Interviewer: The target is an antibiotic biosynthesis monooxygenase, or possibly one domain of it: MIFIAVRFDVRPEHSDNWLTLVDDFTRATRNEPGNLFYDWSRSVDDPNKYTLLEAFADAEAGAAHVASEHFKAGMDTLAGAIAKTPEIIHVEVPGQGWSAMAELSPRP

The starting design is a 77-residue minibinder: MTLREAAEIAARRLRRRSERAARTFERIADSIRENLIPDSVPSRILFDYMFRLAGRFLAGEISEEELDRKLRAVELD

This is the structural model for those sequences.
Amino acid sequence: MIFIAVRFDVRPEHSDNWLTLVDDFTRATRNEPGNLFYDWSRSVDDPNKYTLLEAFADAEAGAAHVASEHFKAGMDTLAGAIAKTPEIIHVEVPGQGWSAMAELSPRP
Amino acid sequence: MTLREAAEIAARRLRRRSERAARTFERIADSIRENLIPDSVPSRILFDYMFRLAGRFLAGEISEEELDRKLRAVELD
Repeated sequence: MIFIAVRFDVRPEHSDNWLTLVDDFTRATRNEPGNLFYDWSRSVDDPNKYTLLEAFADAEAGAAHVASEHFKAGMDTLAGAIAKTPEIIHVEVPGQGWSAMAELSPRP
Repeated sequence: MTLREAAEIAARRLRRRSERAARTFERIADSIRENLIPDSVPSRILFDYMFRLAGRFLAGEISEEELDRKLRAVELD
């Protein structure tokens, strides 16, 4: 899979509405056959910081995402709401999405 | 190796096998030279796939028609 982490610095006037701004992009990405997950998280230490964790099954899936109309529209929407260029890490690793951490289960 | 250099190499390797595919990689190299396409994670994801397609075609694993269809599906604007 291709695993990607992106860090966003969001303009303060957009931080509380961020998930609404990206909802179309998020839904369209999750509907891609090759998207394994697409998970937003907000920093507990800075309400203007969001992290995206995403994964795509293979090189074809990653290319389809980047070439999509919703990616292009998403980039245009995000450009108006971010305070600076996002930071990004990507890696190709074995596996397909999340696996269970079998050592830890909730108590009954 | 730079993305522009990789695109130029792909174009040369394709030239006698698929003139259409060779021209696609020439356009990519030209767009990089003109600073229209940044060297970024999204660009690298896209180009890595396109380079893999070219390699599969040259190895006889896919047809020119399949190569052209898949390249058009992901061609950078």

How does it sit?

Designer: Mainly on its third helix. Binder Val41, Pro42, Ile45 and Leu46 cover a largely nonpolar patch spanning target helix and strand, including Ala63, Val66, Phe71, Ile88 and His90. Binder Tyr49 hydrogen-bonds to target Glu60, and binder Arg52 pairs with target Glu92. From the fourth helix, Lys70 also reaches Glu60, while Val74 rests on target Ala63 and Ala67. All the structures and outcomes here are computed, not measured.

Interviewer: In the first round, does V74A weaken or strengthen predicted binding?

Designer: It weakens it. Binder Val74 lies against target Ala63 and Ala67, whereas alanine only grazes Ala67, probably too short to fill the gap. Valine stays.

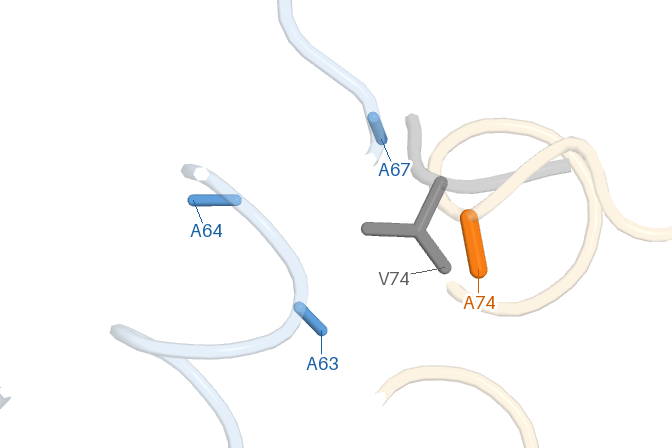
V74A beside target Ala63, Ala64 and Ala67, with the old side chain gray, the new one orange and target residues blue. Here and below, any dashes link polar atoms that lie close in one sampled model; the text follows the consensus of the predictions, so the two can differ.

Interviewer: Does the L36F variant hold onto the target as well as before?

Designer: Yes, and the prediction is even better. Neither side chain at this loop position makes steady target contact. Elsewhere, binder Ile45 gains target Ile4 and binder Val74 loses target Ala67, so any benefit may be indirect. Phe36 enters the working design.

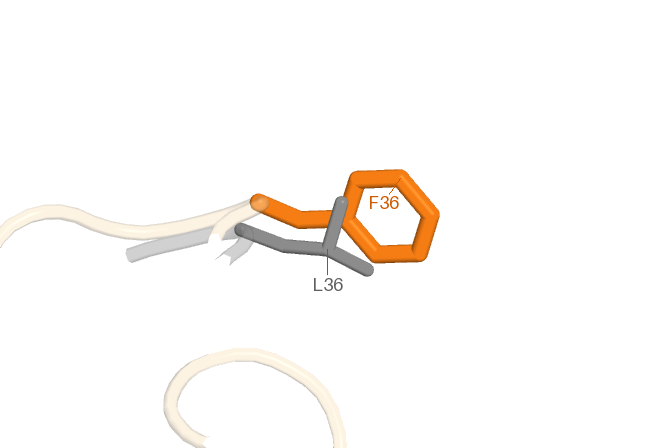
L36F, with no target residue near enough to draw.

Interviewer: Judge V74W: does predicted binding drop?

Designer: Yes, steeply. Tryptophan spreads over target Ala63, Ala64 and Ala67, where valine now touches only Ala63, but binder Leu46 loses target Val66. The bulky ring may prop the neighboring helix away. We keep valine.

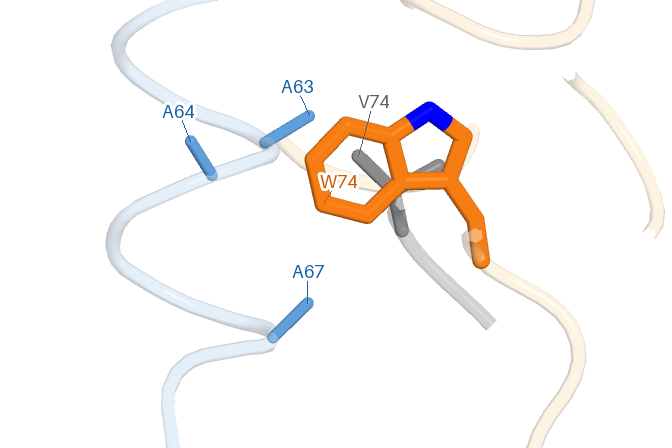
V74W with target Ala63, Ala64 and Ala67.

Interviewer: True or false: Y49W would cost the binder some predicted binding.

Designer: True, some is lost. Both rings lie on target Ala59, Glu60 and Ala63, but tryptophan lacks tyrosine's hydrogen bond to Glu60. That loss seems to outweigh relief from a like-charge encounter between binder Asp48 and target Glu92. Tyrosine stays.

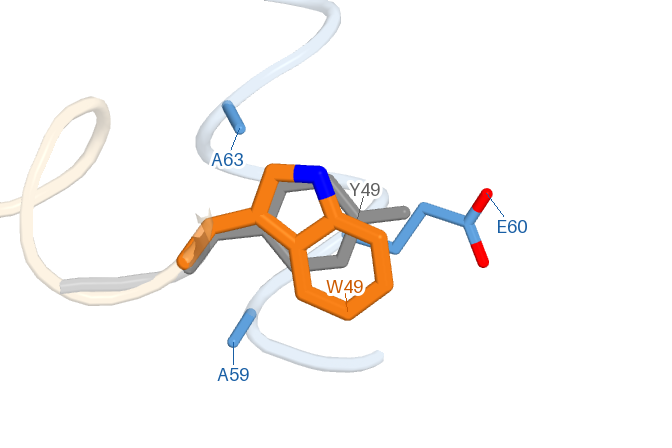
Y49W with target Ala59, Glu60 and Ala63.

Interviewer: Is P42S expected to weaken or strengthen binding?

Designer: To weaken it greatly. Near the start of the third helix, binder Pro42 nestles against target Val66, Phe71 and Ile88. Serine keeps only Val66, and binder Ile45 loses target Ile4. Proline probably supplies both nonpolar surface and rigidity, and it remains.

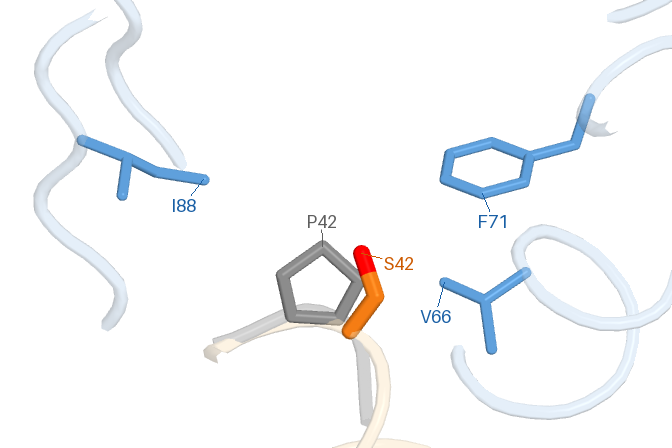
P42S with target Val66, Phe71 and Ile88.

Interviewer: With V74K, is the modelled hold as good as before?

Designer: No, it is far poorer. Valine sits on target Ala63, while lysine merely brushes Ala63, Ala64 and Ala67. Those alanines offer its charge no partner, which may explain the result. The substitution is dropped.

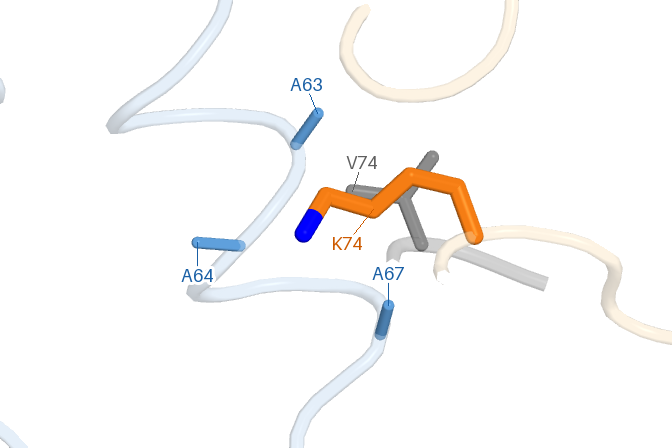
V74K with target Ala63, Ala64 and Ala67.

Interviewer: And I45K: does computed binding fall?

Designer: Yes, sharply. In the third helix, binder Ile45 fits among target Ile2, Ile4, Gly62 and His90. With lysine, the binder has no reliable placement, so there are no new contacts to describe. Burying a charge there is probably costly. Isoleucine stays.

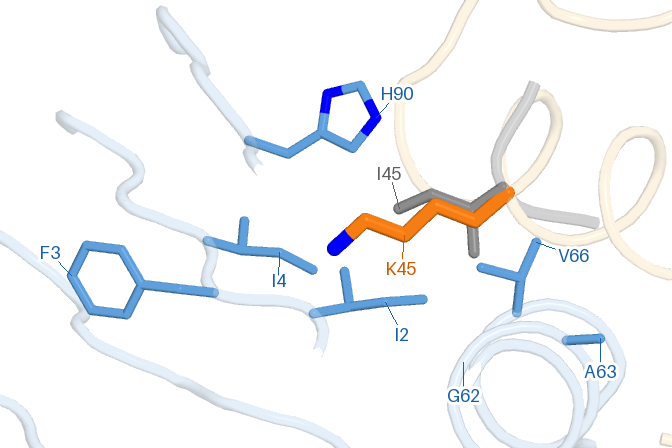
I45K laid onto the earlier design's pose, among target residues including Ile2, Ile4, Gly62 and His90.

Interviewer: True or false: K70Y would give up some predicted binding.

Designer: True. Binder Lys70 forms a salt bridge with target Glu60, and tyrosine finds no lasting contact. Binder Tyr49 also loses its hydrogen bond to Glu60, suggesting that lysine helps position that glutamate. We keep Lys70.

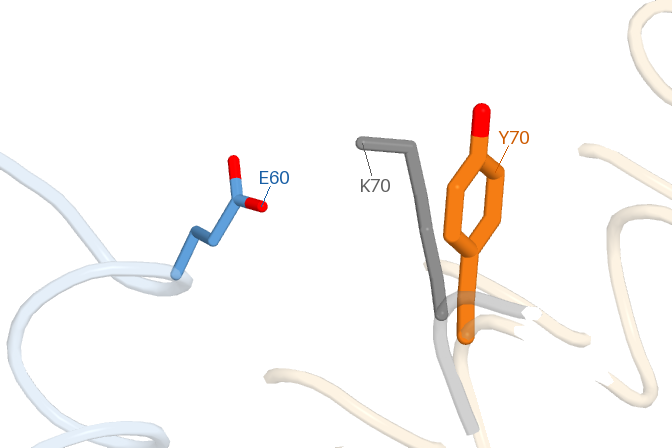
K70Y with target Glu60.

Interviewer: Which way does Y49H move predicted binding?

Designer: Down, by a wide margin. Histidine still meets target Ala59, Glu60 and Ala63, but the Glu60 hydrogen bond disappears, as it does with tryptophan. Binder Arg52 also leaves target Ala59, and binder Asp48 parts from target Glu92. Tyrosine's reach and hydroxyl appear to matter, and it stays.

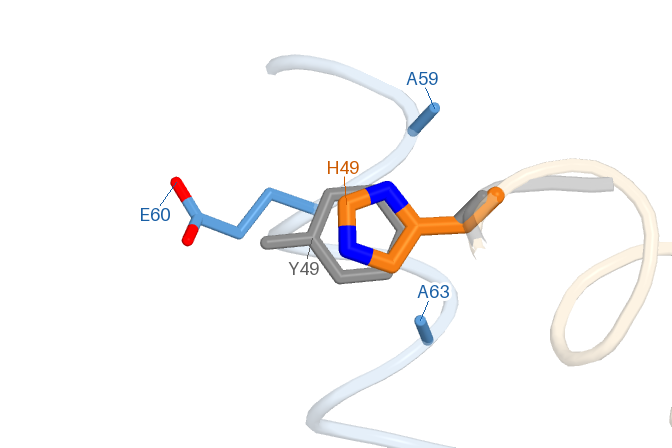
Y49H with target Ala59, Glu60 and Ala63.

Interviewer: Does the I45A variant hold on just as well?

Designer: No, its predicted hold is much worse. Isoleucine's fit against target Ile2, Ile4, Gly62 and His90 gives way to a complex too uncertain to interpret. Alanine adds no charge, so taken with lysine it suggests this spot needs nonpolar bulk. Ile45 remains.

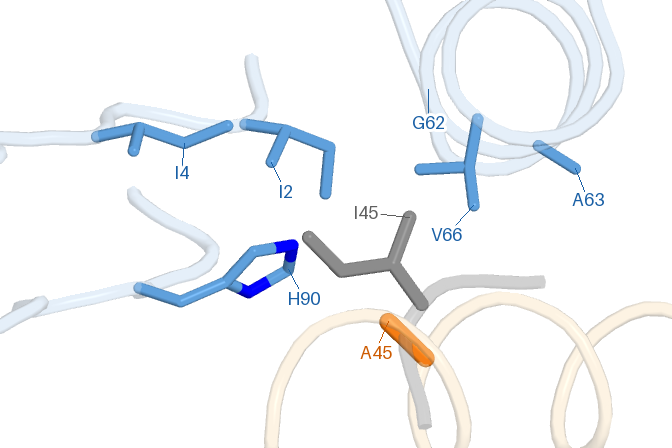
I45A among target residues including Ile2, Ile4, Gly62 and His90.

Interviewer: Judge L46W: does modelled binding drop?

Designer: No, it climbs. At this third-helix position, leucine and tryptophan both rest on target Ala63 and Val66. The broader ring may cover them better, though the unchanged partners don't settle the reason. Trp46 joins Phe36 in the working design.

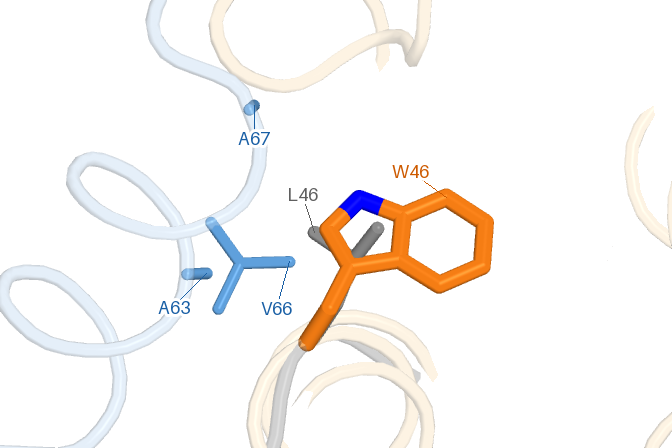
L46W with target Ala63, Val66 and Ala67.

Interviewer: True or false: W46Y would cost predicted binding.

Designer: True, it slips. Tyrosine keeps target Ala63 and Val66 and adds Ala67. Binder Lys70 regains its bridge to target Glu60 and binder Asp48 leaves target Glu92, but binder Pro42 loses target Ile88. Those mixed shifts give no clear explanation. Tryptophan is retained.

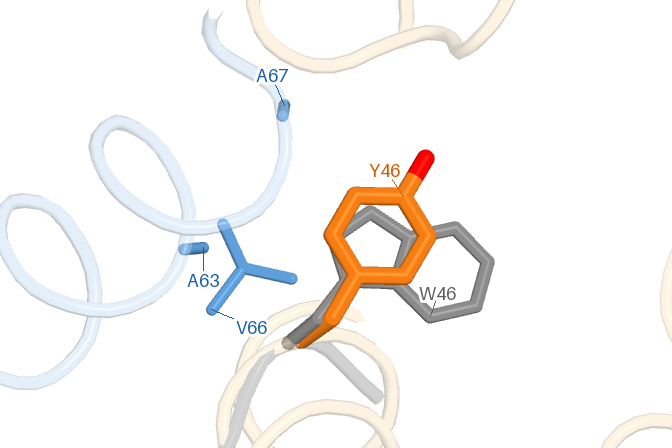
W46Y with target Ala63, Val66 and Ala67.

Interviewer: Do D30R, D39E and W46L together weaken or strengthen predicted binding?

Designer: They weaken it. Binder positions 30, in the second helix, and 39, in a loop, have no steady target contact before or after. Leucine meets target Ala63 and Val66 as tryptophan does, and the surrounding shifts match those with W46Y. No single substitution can take the blame, and none is kept.

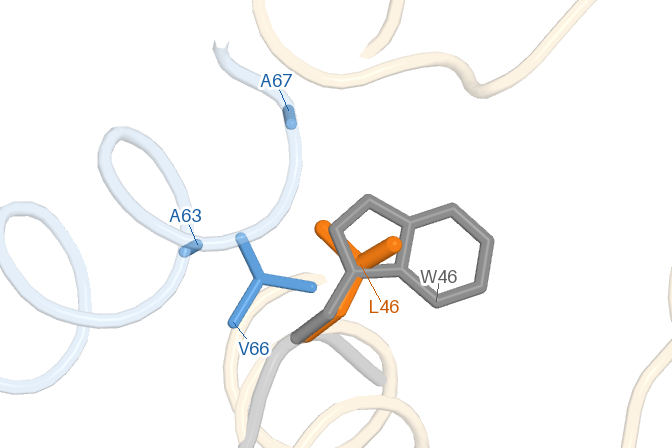
W46L with target Ala63, Val66 and Ala67.

Interviewer: Does I28V hold onto the target as well as the working design?

Designer: Yes, about as well in the prediction. This second-helix position makes no consistent target contact with either side chain, so trimming one carbon plausibly matters little. The working design is unchanged.

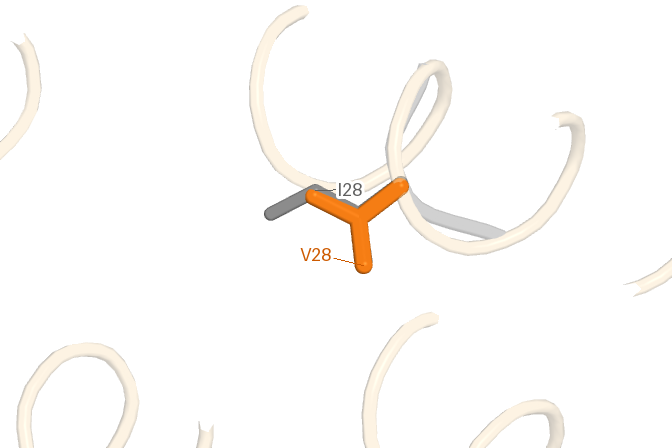
I28V, with no target residue in drawing range.

Interviewer: Consider V74D: does expected binding drop?

Designer: Yes, heavily. Valine rests on target Ala63, but aspartate leaves the binder without a dependable docking position. A carboxylate presumably suits the alanine surface poorly. Val74 stays, having outdone smaller, larger and charged replacements.

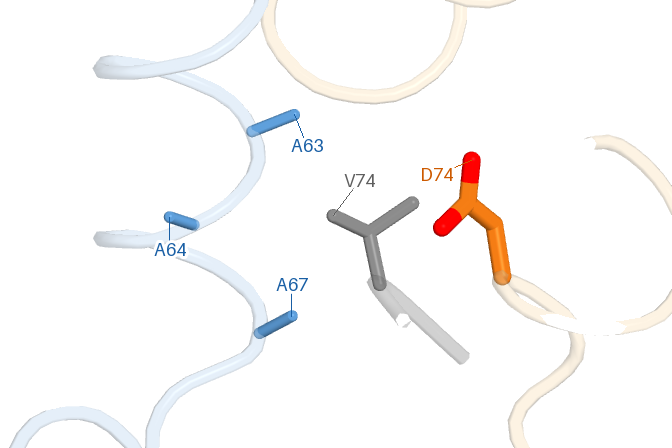
V74D with target Ala63, Ala64 and Ala67.

Interviewer: True or false: combining D30R, W46L and R56A would cost predicted binding.

Designer: True, the prediction falls. Leucine keeps tryptophan's partners, target Ala63 and Val66. Binder position 30 and the third helix's position 56 make no steady target contact either way. The contacts don't account for the decline, and the set is dropped.

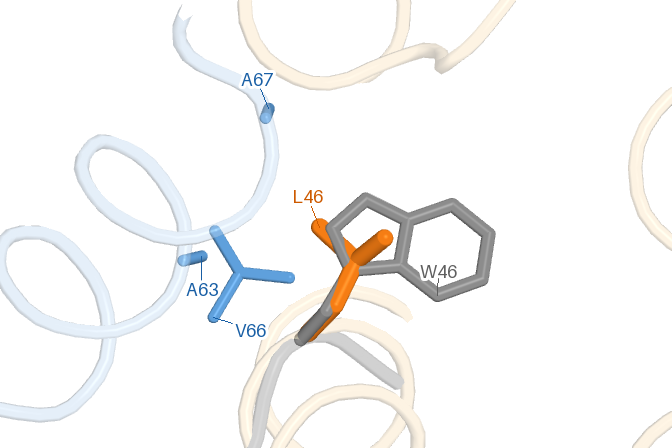
W46L beside target Ala63, Val66 and Ala67.

Interviewer: Do I28V, D39E and W46L together weaken or strengthen predicted binding?

Designer: They strengthen it, and all are kept. Binder positions 28 and 39 still lack steady target contact, and Leu46 covers target Ala63 and Val66 as tryptophan does. Around them, the interface shifts: binder Phe36 reaches target Phe71, and binder Lys70 bridges to target Glu60. Binder Ile45 trades target Ile2 for Val66, while binder Pro42 releases target Phe71 and Ile88.

The credit belongs to the combination, since I28V alone changes little and leucine alone earlier trails tryptophan. Both weaker combinations contain D30R, which makes it suspect, but it is never tried alone.

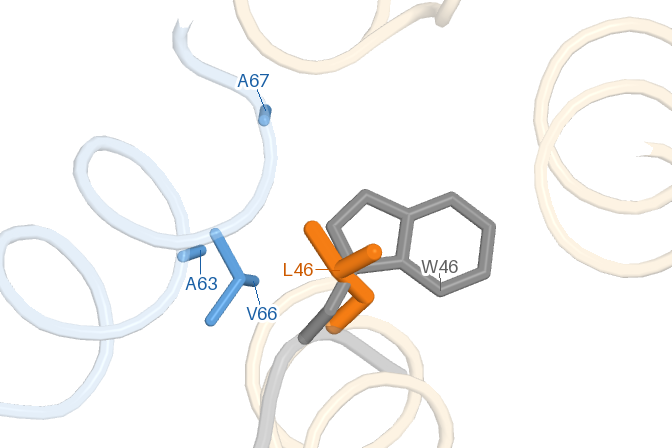
W46L against target Ala63, Val66 and Ala67.

Interviewer: Which design is best overall?

Designer: That one, with I28V, L36F and D39E relative to the start, and position 46 back at leucine. It is predicted to bind far better than the starting design, with a confidently modelled interface.

Its sequence is: MTLREAAEIAARRLRRRSERAARTFERVADSIRENFIPESVPSRILFDYMFRLAGRFLAGEISEEELDRKLRAVELD

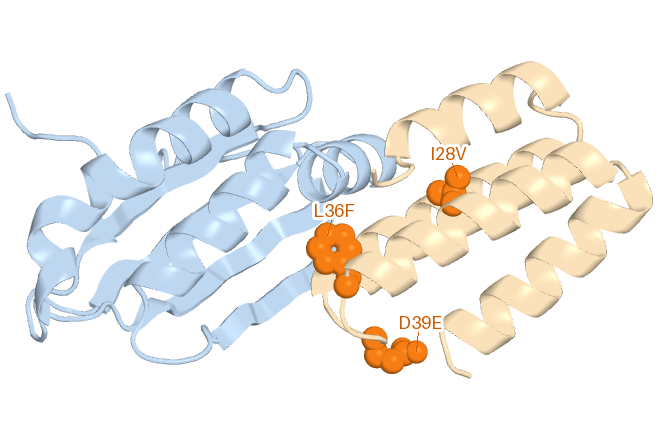
The whole final complex, with the target pale blue, the binder pale orange and side chains that differ from the start as orange spheres.

Interviewer: What does this target want from a binder?

Designer: The predictions favor a snug nonpolar center with polar partners alongside. Binder position 45 needs hydrophobic bulk, here isoleucine against target Gly62, Val66 and His90. Proline suits binder position 42, and compact valine suits 74, over target Ala63 and Ala67. Binder position 46 takes leucine or tryptophan against target Ala63 and Val66, depending on the surrounding sequence. Phenylalanine is favored in the binder's loop at 36, where it eventually meets target Phe71.

For target Glu60, the predictions favor binder Tyr49's hydroxyl and Lys70's positive charge. Binder Val41 on target Ile88 and His90, and binder Arg52 paired with target Glu92, also contribute contacts, though neither is varied.

The changes to avoid are charge or shrinkage at binder positions 45 and 74, a bulky ring at 74, serine at 42, and substitutions that give up the bonds to target Glu60.